A Nanobody Against a DUF2249 Domain

An arginine on a helix, with a lysine one turn behind it and a glutamate one turn ahead, marked the site we followed on our target, a DUF2249 domain-containing protein from Hyphomicrobiales. The binder was a nanobody of 125 residues.

Here is the target: MTPIAAETERVIDIKDIDPRHRHMIIQQLVAHLAPGASLQLVVDHDPKPLRFQLEAKHGAHCQWTYLEQGPDIWRVRLQL

And here is the starting design: QVQLVESGGGSVQAGGSLRLSCVASGDISSIDEMGWFRQAPGKEREGVAALDIRDGDTYYADSVKGRFTVSLDNAKNTVYLQMNSLKPEDTALYYCAAETLVWLGGGEAEPQRYWGQGTQVTVSA

In silico complex, binder last:
């Protein structure tokens, strides 16, 4: 029983979030992840700026995996 | 493998400036980002500034914007951190970091980060 990531892992399409609130909402979701849990982000560009902000504010321990690398759809998994 | 050697740390009075250098060697053709982190005693290592080698974009922590500048000399494989208007809260061990992208198969990839040994910056009141 291994393909349950969709049921236990949130997938957030960042285009569904008001651009002015994206960083705060994502930071809150990351801050409330259970130990061992992960989150997927779906965006239309490489989300490197967001990753840097997370590391500048919360530290360098976030694991980051690209699941899709564009050009139209970028998908990353992050886990603390 | 990537090796990183920092230099340029030291002691300075508040308001002063320092310039840190980090020389990368080894398998450097695959590096797609370089930058600086810092760690004060009892705190997590946190991002300070970074430069994306692919497009030249730079990123800064809010606490250092307008005071610090990251730059790259491609010919010397060296990243710099110019630190101006230093404050006592900037006191920390500063680490150079370099990042490569490692393909995992199936279209997936993850960053692999390399660290230097760190160089101490101490800012007195």
């Amino acid at each position: 029983m291994t393909p349950i990531a969709a049921e236990t892992e949130r997938v957030i399409d960042i285009k569904d979030i008001d651009p002015r609130h994206r960083h705060m909402i994502i930071q809150q979701l990351v801050a409330h992840l259970a130990p061992g849990a992960s989150l997927q982000l779906v965006v239309d560009h490489d989300p490197k700026p967001l990753r840097f902000q997370l590391e500048a504010k919360h530290g360098a321990h976030c694991q980051w995996t690209y699941l899709e690398q564009g050009p139209d759809i970028w998908r990353v998994r992050l886990q603390l | 493998q990537v090796q990183l050697v920092e230099s340029g740390g030291g002691s300075v009075q508040a308001g002063g400036s320092l310039r840190l250098s980090c020389v990368a060697s080894g398998d450097i053709s695959s590096i797609d980002e370089m930058g600086w982190f810092r760690q004060a005693p009892g705190k997590e290592r946190e991002g300070v500034a970074a430069l994306d080698i692919r497009d030249g974009d730079t990123y800064y922590a809010d606490s250092v914007k307008g005071r610090f500048t990251v730059s790259l000399d491609n010919a010397k494989n060296t990243v710099y951190l110019q630190m101006n208007s230093l404050k006592p809260e900037d006191t920390a061990l500063y680490y150079c970091a370099a990042e490569t992208l490692v393909w995992l198969g199936g279209g997936e990839a993850e960053p692999q980060r390399y660290w230097g040994q760190g160089t101490q910056v101490t800012v007195s009141a």

All structures and binding changes came from computer predictions, with nothing measured. Residues are numbered sequentially along each chain, without an antibody numbering scheme.

That arginine was the target's Arg51, and it shared its helical face with Lys48, Pro49, Phe52 and Glu55. A loop through Ala60 led to a strand carrying Trp64, Tyr66 and Leu67. The binder met the helix with all three CDRs, the strand with CDR3, and the loop with its framework. Each round edited the baseline, meaning the best design so far.

We began in the binder's CDR2 with Arg54Gln and Tyr59His. Arg54 had formed a salt bridge with the target's Asp46 while sitting near the like-charged Lys48, and Tyr59 had rested against Pro49 and Phe52. The variant was predicted to underperform the baseline. His59 kept both partners, but Gln54 found no lasting contact, and the binder's Glu33 switched its salt bridge from Lys48 to Arg51. The lost pairing with Asp46 or the smaller ring could have been responsible.

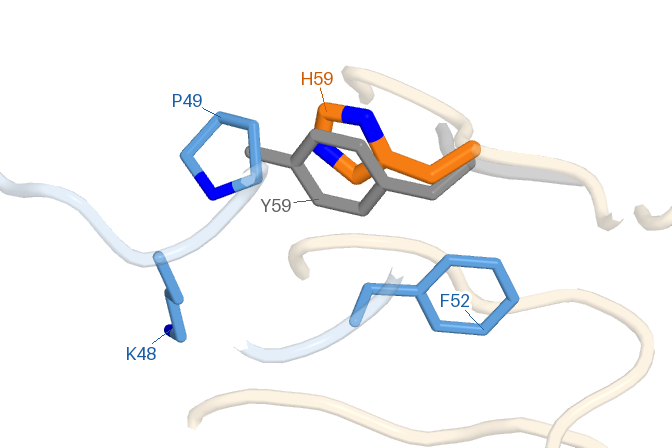
Tyr59His near the target's Lys48, Pro49 and Phe52, with the old side chain gray, the new one orange and target residues blue. In every panel, a dashed line is a polar contact in that particular model; the text follows the consensus of the predictions, so the two can differ.

Next came Pro111Tyr in CDR3, where the proline had nestled against the target's Arg51 and Trp64. This was likely a far poorer binder than the baseline. No reliable bound arrangement emerged, so there were no contacts to interpret. Perhaps the loop, as it then stood, could not accommodate the large ring.

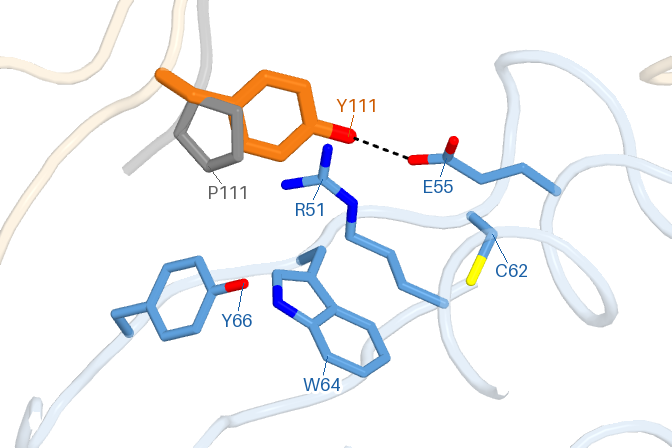
Pro111Tyr with the target's Arg51, Glu55, Cys62, Trp64 and Tyr66.

The third round tried Leu101Phe, at a CDR3 leucine that had leaned on the target's Tyr66. Predicted affinity turned out lower. Phe101 still met Tyr66, and the backbone of the binder's Tyr60 gained a hydrogen bond to the target's Gln53, but Pro111 came away from Trp64. The bulkier side chain may have disturbed how the loop sat.

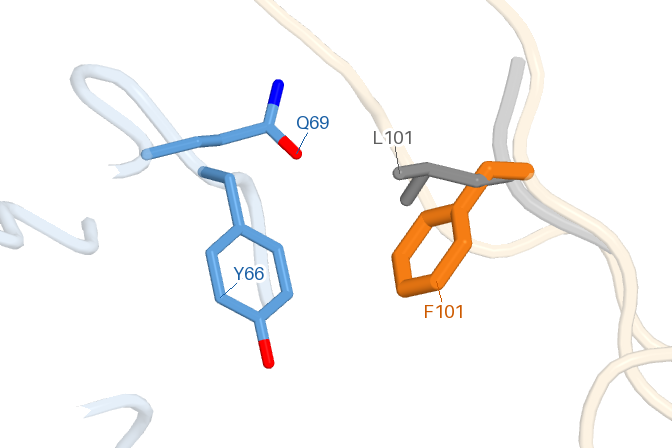
Leu101Phe beside the target's Tyr66 and Gln69.

Pro111Phe then replaced the proline that lay against the target's Arg51 and Trp64. It seemed from the prediction that this variant bound less strongly than the baseline. The ring touched Arg51 and Tyr66 but missed Trp64. The binder's Glu33 gained a salt bridge to Arg51, while its Glu99 ended up near the target's Glu55, suggesting that the ring came at the price of crowding like charges.

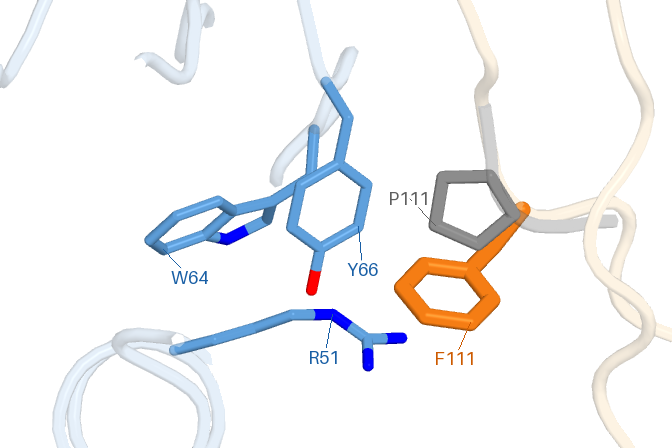
Pro111Phe among the target's Arg51, Trp64 and Tyr66.

Arg113Glu reversed a CDR3 charge that had paired with the target's Glu55 while lying close to Arg51. Computed affinity stood far below the baseline's, and the model could not place the binder with confidence. Facing Glu55 with another acid probably cost more than any relief of repulsion from Arg51 could repay.

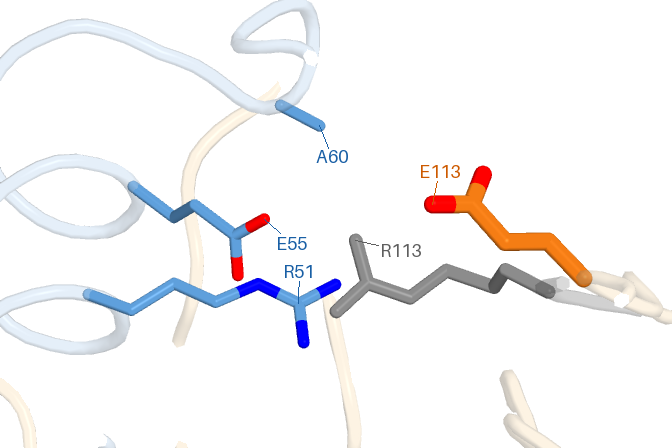
Arg113Glu, laid onto the earlier design's pose, with the target's Arg51, Glu55 and Ala60.

In CDR1, Glu33Trp replaced an acid that had both lain along the target's Lys48 and paired with its charge. The edit was expected to leave the binder less able to bind. The tryptophan only grazed Lys48, so a salt bridge had apparently been surrendered for little new contact.

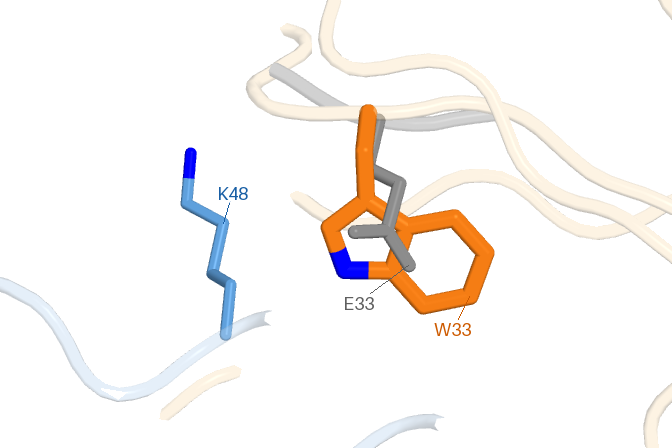
Glu33Trp beside the target's Lys48.

Round seven brought Glu99Asp, shortening the CDR3 acid that had formed a salt bridge with the target's Arg51. This variant was predicted to outperform the baseline, and it took over that role. Asp99 made the same salt bridge, so the contacts alone did not explain the gain. With one methylene fewer, it may have held the charge in place with less flexibility and less crowding.

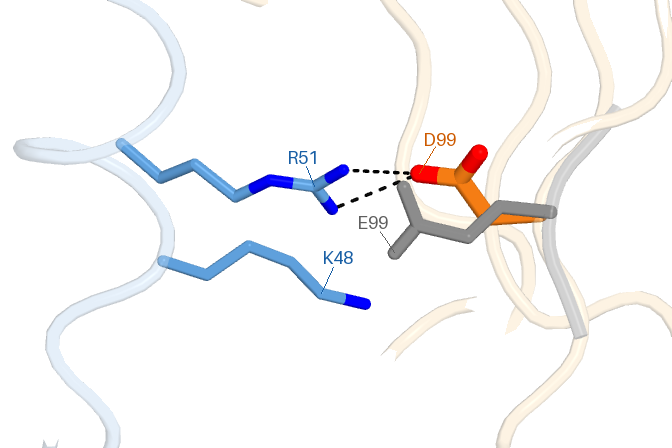
Glu99Asp with the target's Lys48 and Arg51.

Asp32Ser and Ala109Ser arrived together. In this baseline, Asp32 of CDR1 had paired with the target's Lys48, and Ala109 of CDR3 had bonded backbone to backbone with Tyr66. The result was likely on par with the baseline, and neither edit was kept. Ser109 preserved the backbone bond and added a hydrogen bond to Gln69. Ser32 lost touch with the target, but the binder's Asp55 and Asp57 picked up Lys48, so neighboring acids seemed able to cover for one another.

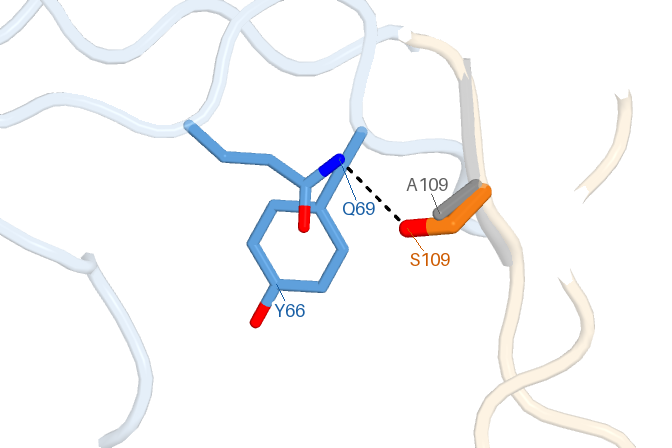
Ala109Ser beside the target's Tyr66 and Gln69.

With Asp99 in place, the ninth round applied Pro111Tyr, the proline still resting on the target's Arg51 and Trp64. Predicted affinity turned out higher, and this became the baseline. Tyr111 kept both partners and reached Tyr66 as well, touching it and forming a hydrogen bond. The binder's Glu33 paired with Arg51, and its Asp55 took over from Asp32 at Lys48. Notice that the same edit had fared very badly alongside Glu99. The shorter acid plausibly left room for the ring, with both side chains converging on Arg51.

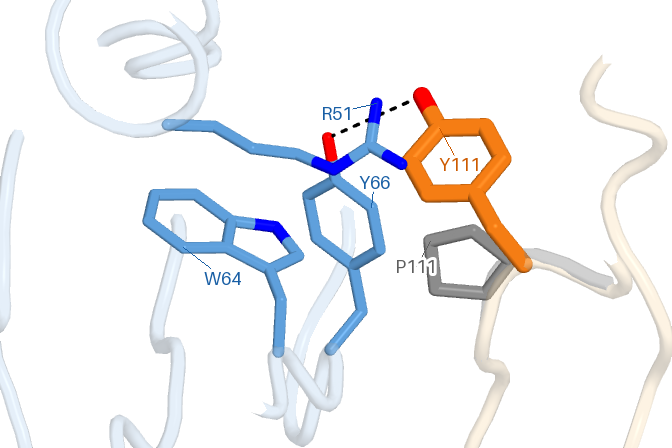
Pro111Tyr among the target's Arg51, Trp64 and Tyr66.

Glu33Lys followed, at the CDR1 acid now paired with the target's Arg51. In the model, this variant appeared to bind far less strongly than the baseline, and no convincing complex formed. A positive charge facing Arg51 and Lys48 had presumably turned attraction into repulsion.

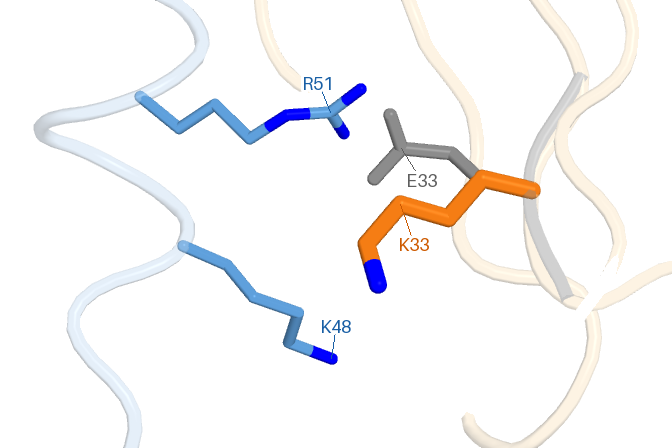
Glu33Lys, laid onto the earlier design's pose, with the target's Lys48 and Arg51.

Leu101Ile rearranged the CDR3 side chain that had rested on the target's Tyr66. Computed affinity stood below the baseline's. Ile101 made no persistent contact, although the backbone of the binder's Gly107 gained a hydrogen bond to Gln69, and Asp32 replaced Asp55 at Lys48. Taken with the phenylalanine result, this suggested that shape mattered here, and that leucine reached Tyr66 without excess bulk.

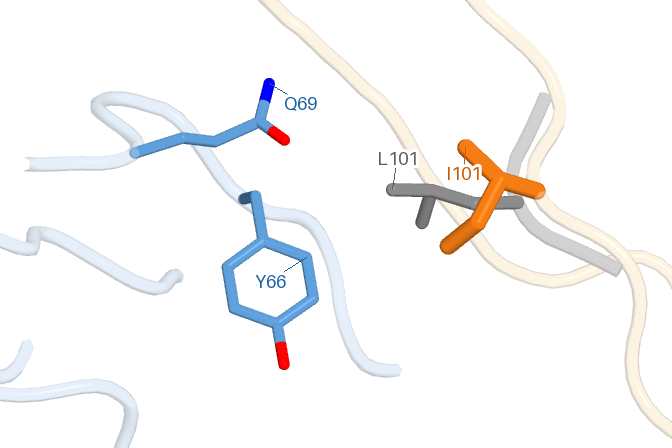
Leu101Ile near the target's Tyr66 and Gln69.

Round twelve combined Asp52Gly in CDR2 with Asp99Thr in CDR3. These aspartates had formed salt bridges with the target's Lys48 and Arg51, respectively. The pair was expected to leave the binder far less able to bind, and the model settled on no dependable placement. Stripping acids from both basic residues was the likely cause, though we could not apportion the loss.

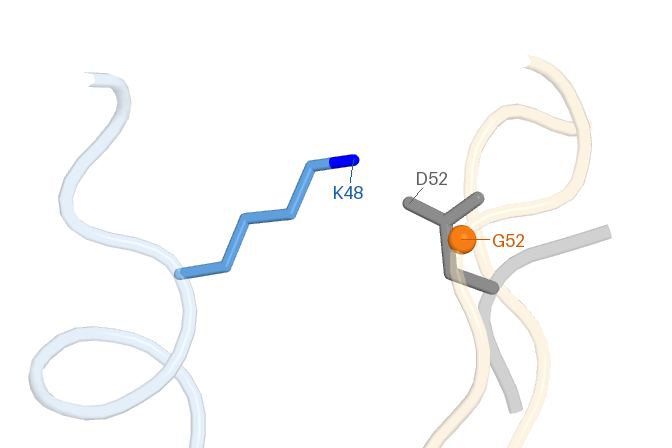
Asp52Gly beside the target's Lys48.

Then came Tyr59Trp with Glu110Gly. The CDR2 tyrosine had covered the target's Pro49 and Phe52, while the CDR3 glutamate had only brushed Trp64 and Thr65. The variant was predicted to underperform the baseline. Trp59 extended its contacts to Gln53, Gly110 just grazed Trp64, and the whole binder shifted. CDR1 gained contacts with Lys48 and Arg51, but in the framework Phe37 left the target's Glu55 and Ala60, and Arg45 lost its backbone bond to Ala60. Either the larger ring or a looser loop might have unseated the framework.

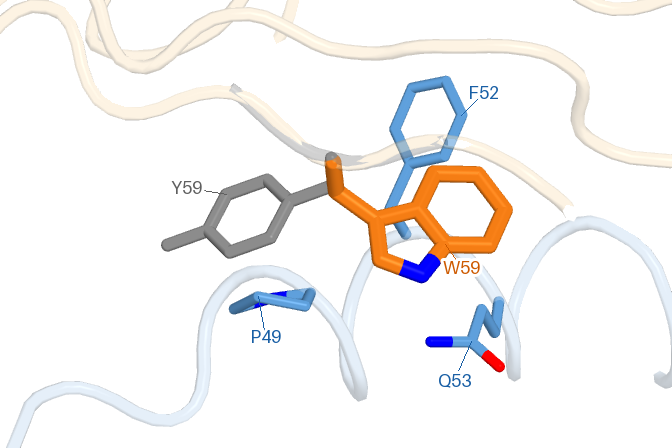
Tyr59Trp, with the old binder laid onto the new pose, near the target's Pro49, Phe52 and Gln53.

Glu108Gln and Tyr111Arg both fell in CDR3. Glu108 had lain against the target's Leu67, and Tyr111 against Arg51, Trp64 and Tyr66. This was likely a poorer binder than the baseline. Gln108 kept Leu67, and Arg111 kept the tyrosine's neighbors while adding hydrogen bonds involving backbone at Gln63 and Trp64. But it also put a positive charge beside Arg51, and the binder's Asp99 lost its salt bridge there. That disruption offered a plausible explanation, although the two edits were not separated.

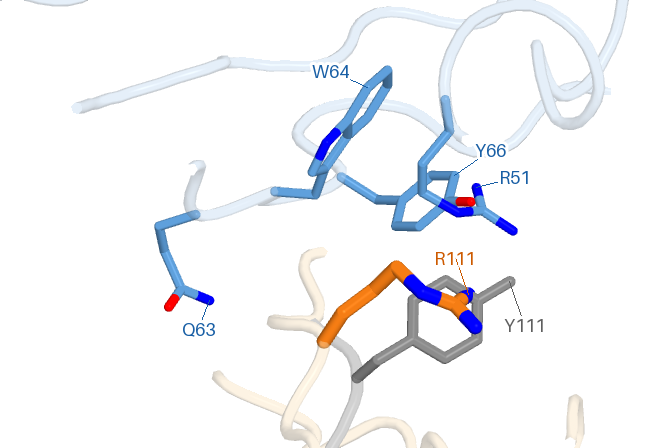
Tyr111Arg with the target's Arg51, Gln63, Trp64 and Tyr66.

Round fifteen made Met34Leu in CDR1 and Trp103Pro in CDR3, where neither original residue had held a steady contact with the target. Predicted affinity turned out higher, and both edits entered the baseline. The new residues stayed off the target too. Elsewhere, the binder's Asp52 settled against Lys48, Arg54 drew near that same positive charge, Gly107 bonded through its backbone to Gln69, and Tyr111 lost its hydrogen bond to Tyr66. The benefit was presumably indirect, through internal packing or loop shape, and could not be assigned to either edit.

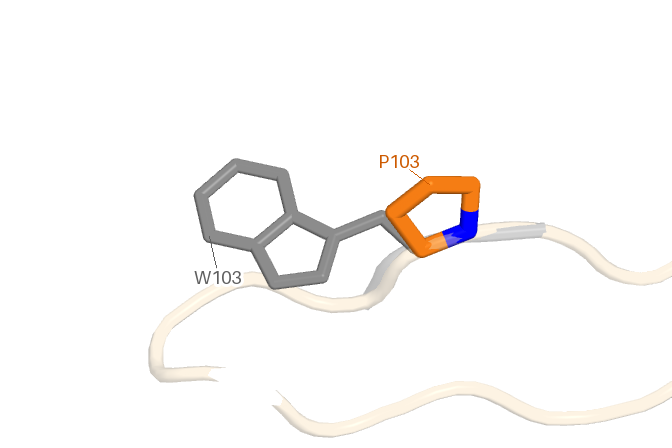
Trp103Pro, with no target residue close enough to be drawn.

Ile53Leu altered a CDR2 residue that had no regular partner on the target. The modelled variant seemed to bind about as strongly as the baseline and was not carried forward. Leu53 also stayed clear, as might be expected of a conservative swap outside the contact surface.

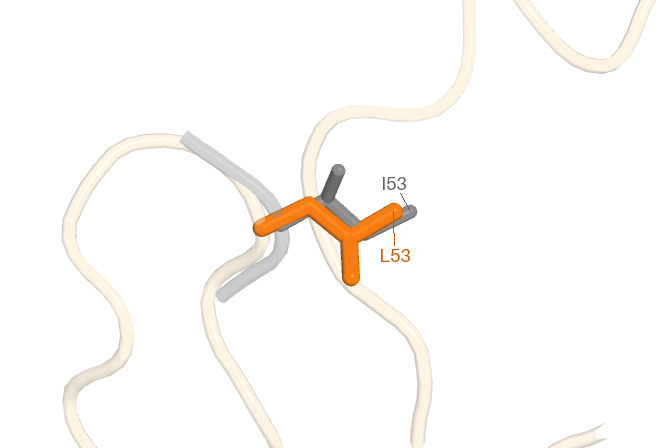
Ile53Leu, with no target residue near enough to appear.

Asp52Trp and Glu108Trp came next. In CDR2, Asp52 had lain against the target's Lys48 and paired with its charge, and in CDR3, Glu108 had touched Leu67. Computed affinity stood far below the baseline's, with no trustworthy complex to inspect. Lost charge, added bulk or both could have been responsible. Both variants lacking Asp52 had now fared very badly, though each carried a second edit.

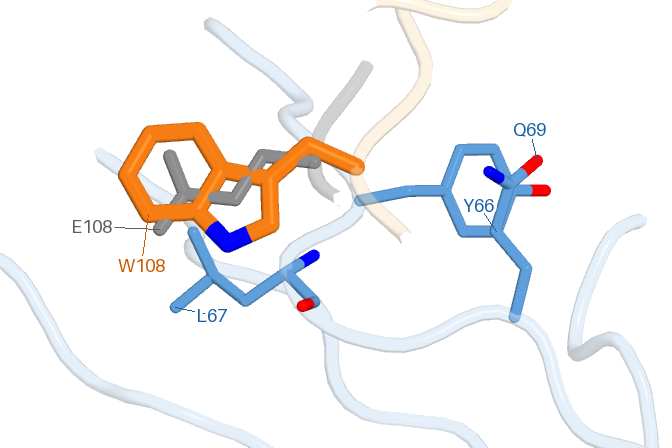
Glu108Trp near the target's Tyr66, Leu67 and Gln69.

Arg113Lys kept the positive charge at the CDR3 position that had paired with the target's Glu55, close to Arg51. The edit was expected to leave the binder less able to bind. Lys113 retained the salt bridge, but the binder's Glu33 and Asp99 now sat near Glu55. Arginine's broad guanidinium group may have been better at keeping this cluster of charges in order.

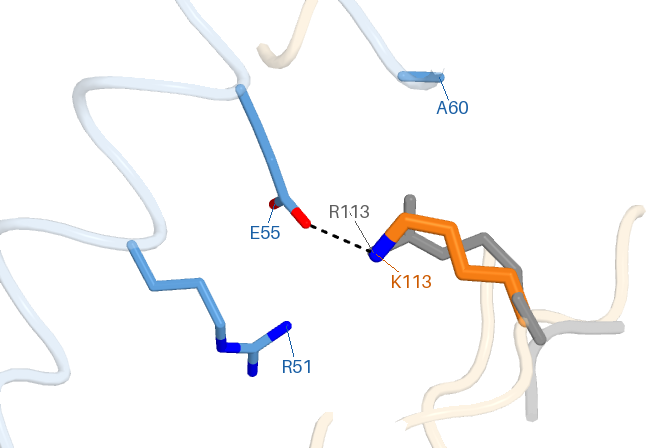
Arg113Lys with the target's Arg51, Glu55 and Ala60.

The best design overall was therefore the one from round fifteen, carrying Met34Leu, Glu99Asp, Trp103Pro and Pro111Tyr. It was predicted to bind far better than the starting design, with a confidently modelled interface.

Here is its sequence: QVQLVESGGGSVQAGGSLRLSCVASGDISSIDELGWFRQAPGKEREGVAALDIRDGDTYYADSVKGRFTVSLDNAKNTVYLQMNSLKPEDTALYYCAADTLVPLGGGEAEYQRYWGQGTQVTVSA

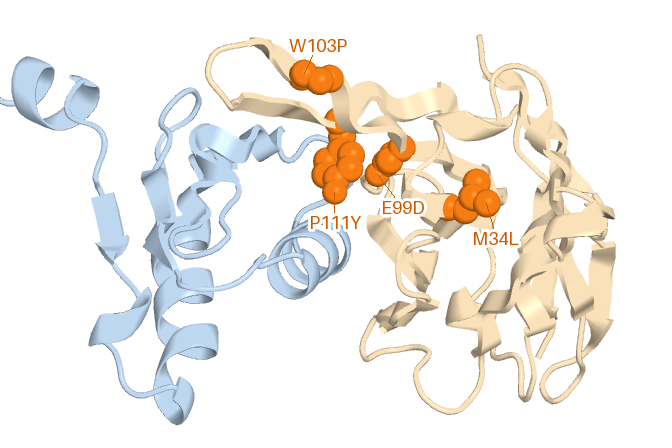
The whole final complex, with the target pale blue, the binder pale orange and side chains that differ from the start as orange spheres.

So what did this target want? Above all, the predictions favored matching the charges along its helix. The target's Lys48 was met by the binder's Asp52, Asp55 and Asp57, and its Arg51 by Glu33 and Asp99, with the shorter acid preferred at 99. The target's Glu55 called for a positive partner at binder position 113, preferably arginine.

Around those charges, the predictions favored a close fit. The binder's Tyr111 spanned the target's Arg51, Trp64 and Tyr66, but helped only once Asp99 was present. Leucine at 101 suited Tyr66, and tyrosine at 59 suited Pro49 and Phe52, although its replacements were never tried alone. Backbone bonds from the binder's Ala109, Arg45 and Gly47 held the target's Tyr66, Ala60 and Glu55, supported by the framework rings of Phe37 and Trp115. Leu34 and Pro103 were favored as a pair without direct contact.

The predictions argued against reversing the charges at binder positions 33 and 113, removing the acids at 52 and 99 together, or bringing another arginine up to the target's Arg51. They also discouraged adding bulk for its own sake, or gaining a local contact at the expense of the framework's hold on the target.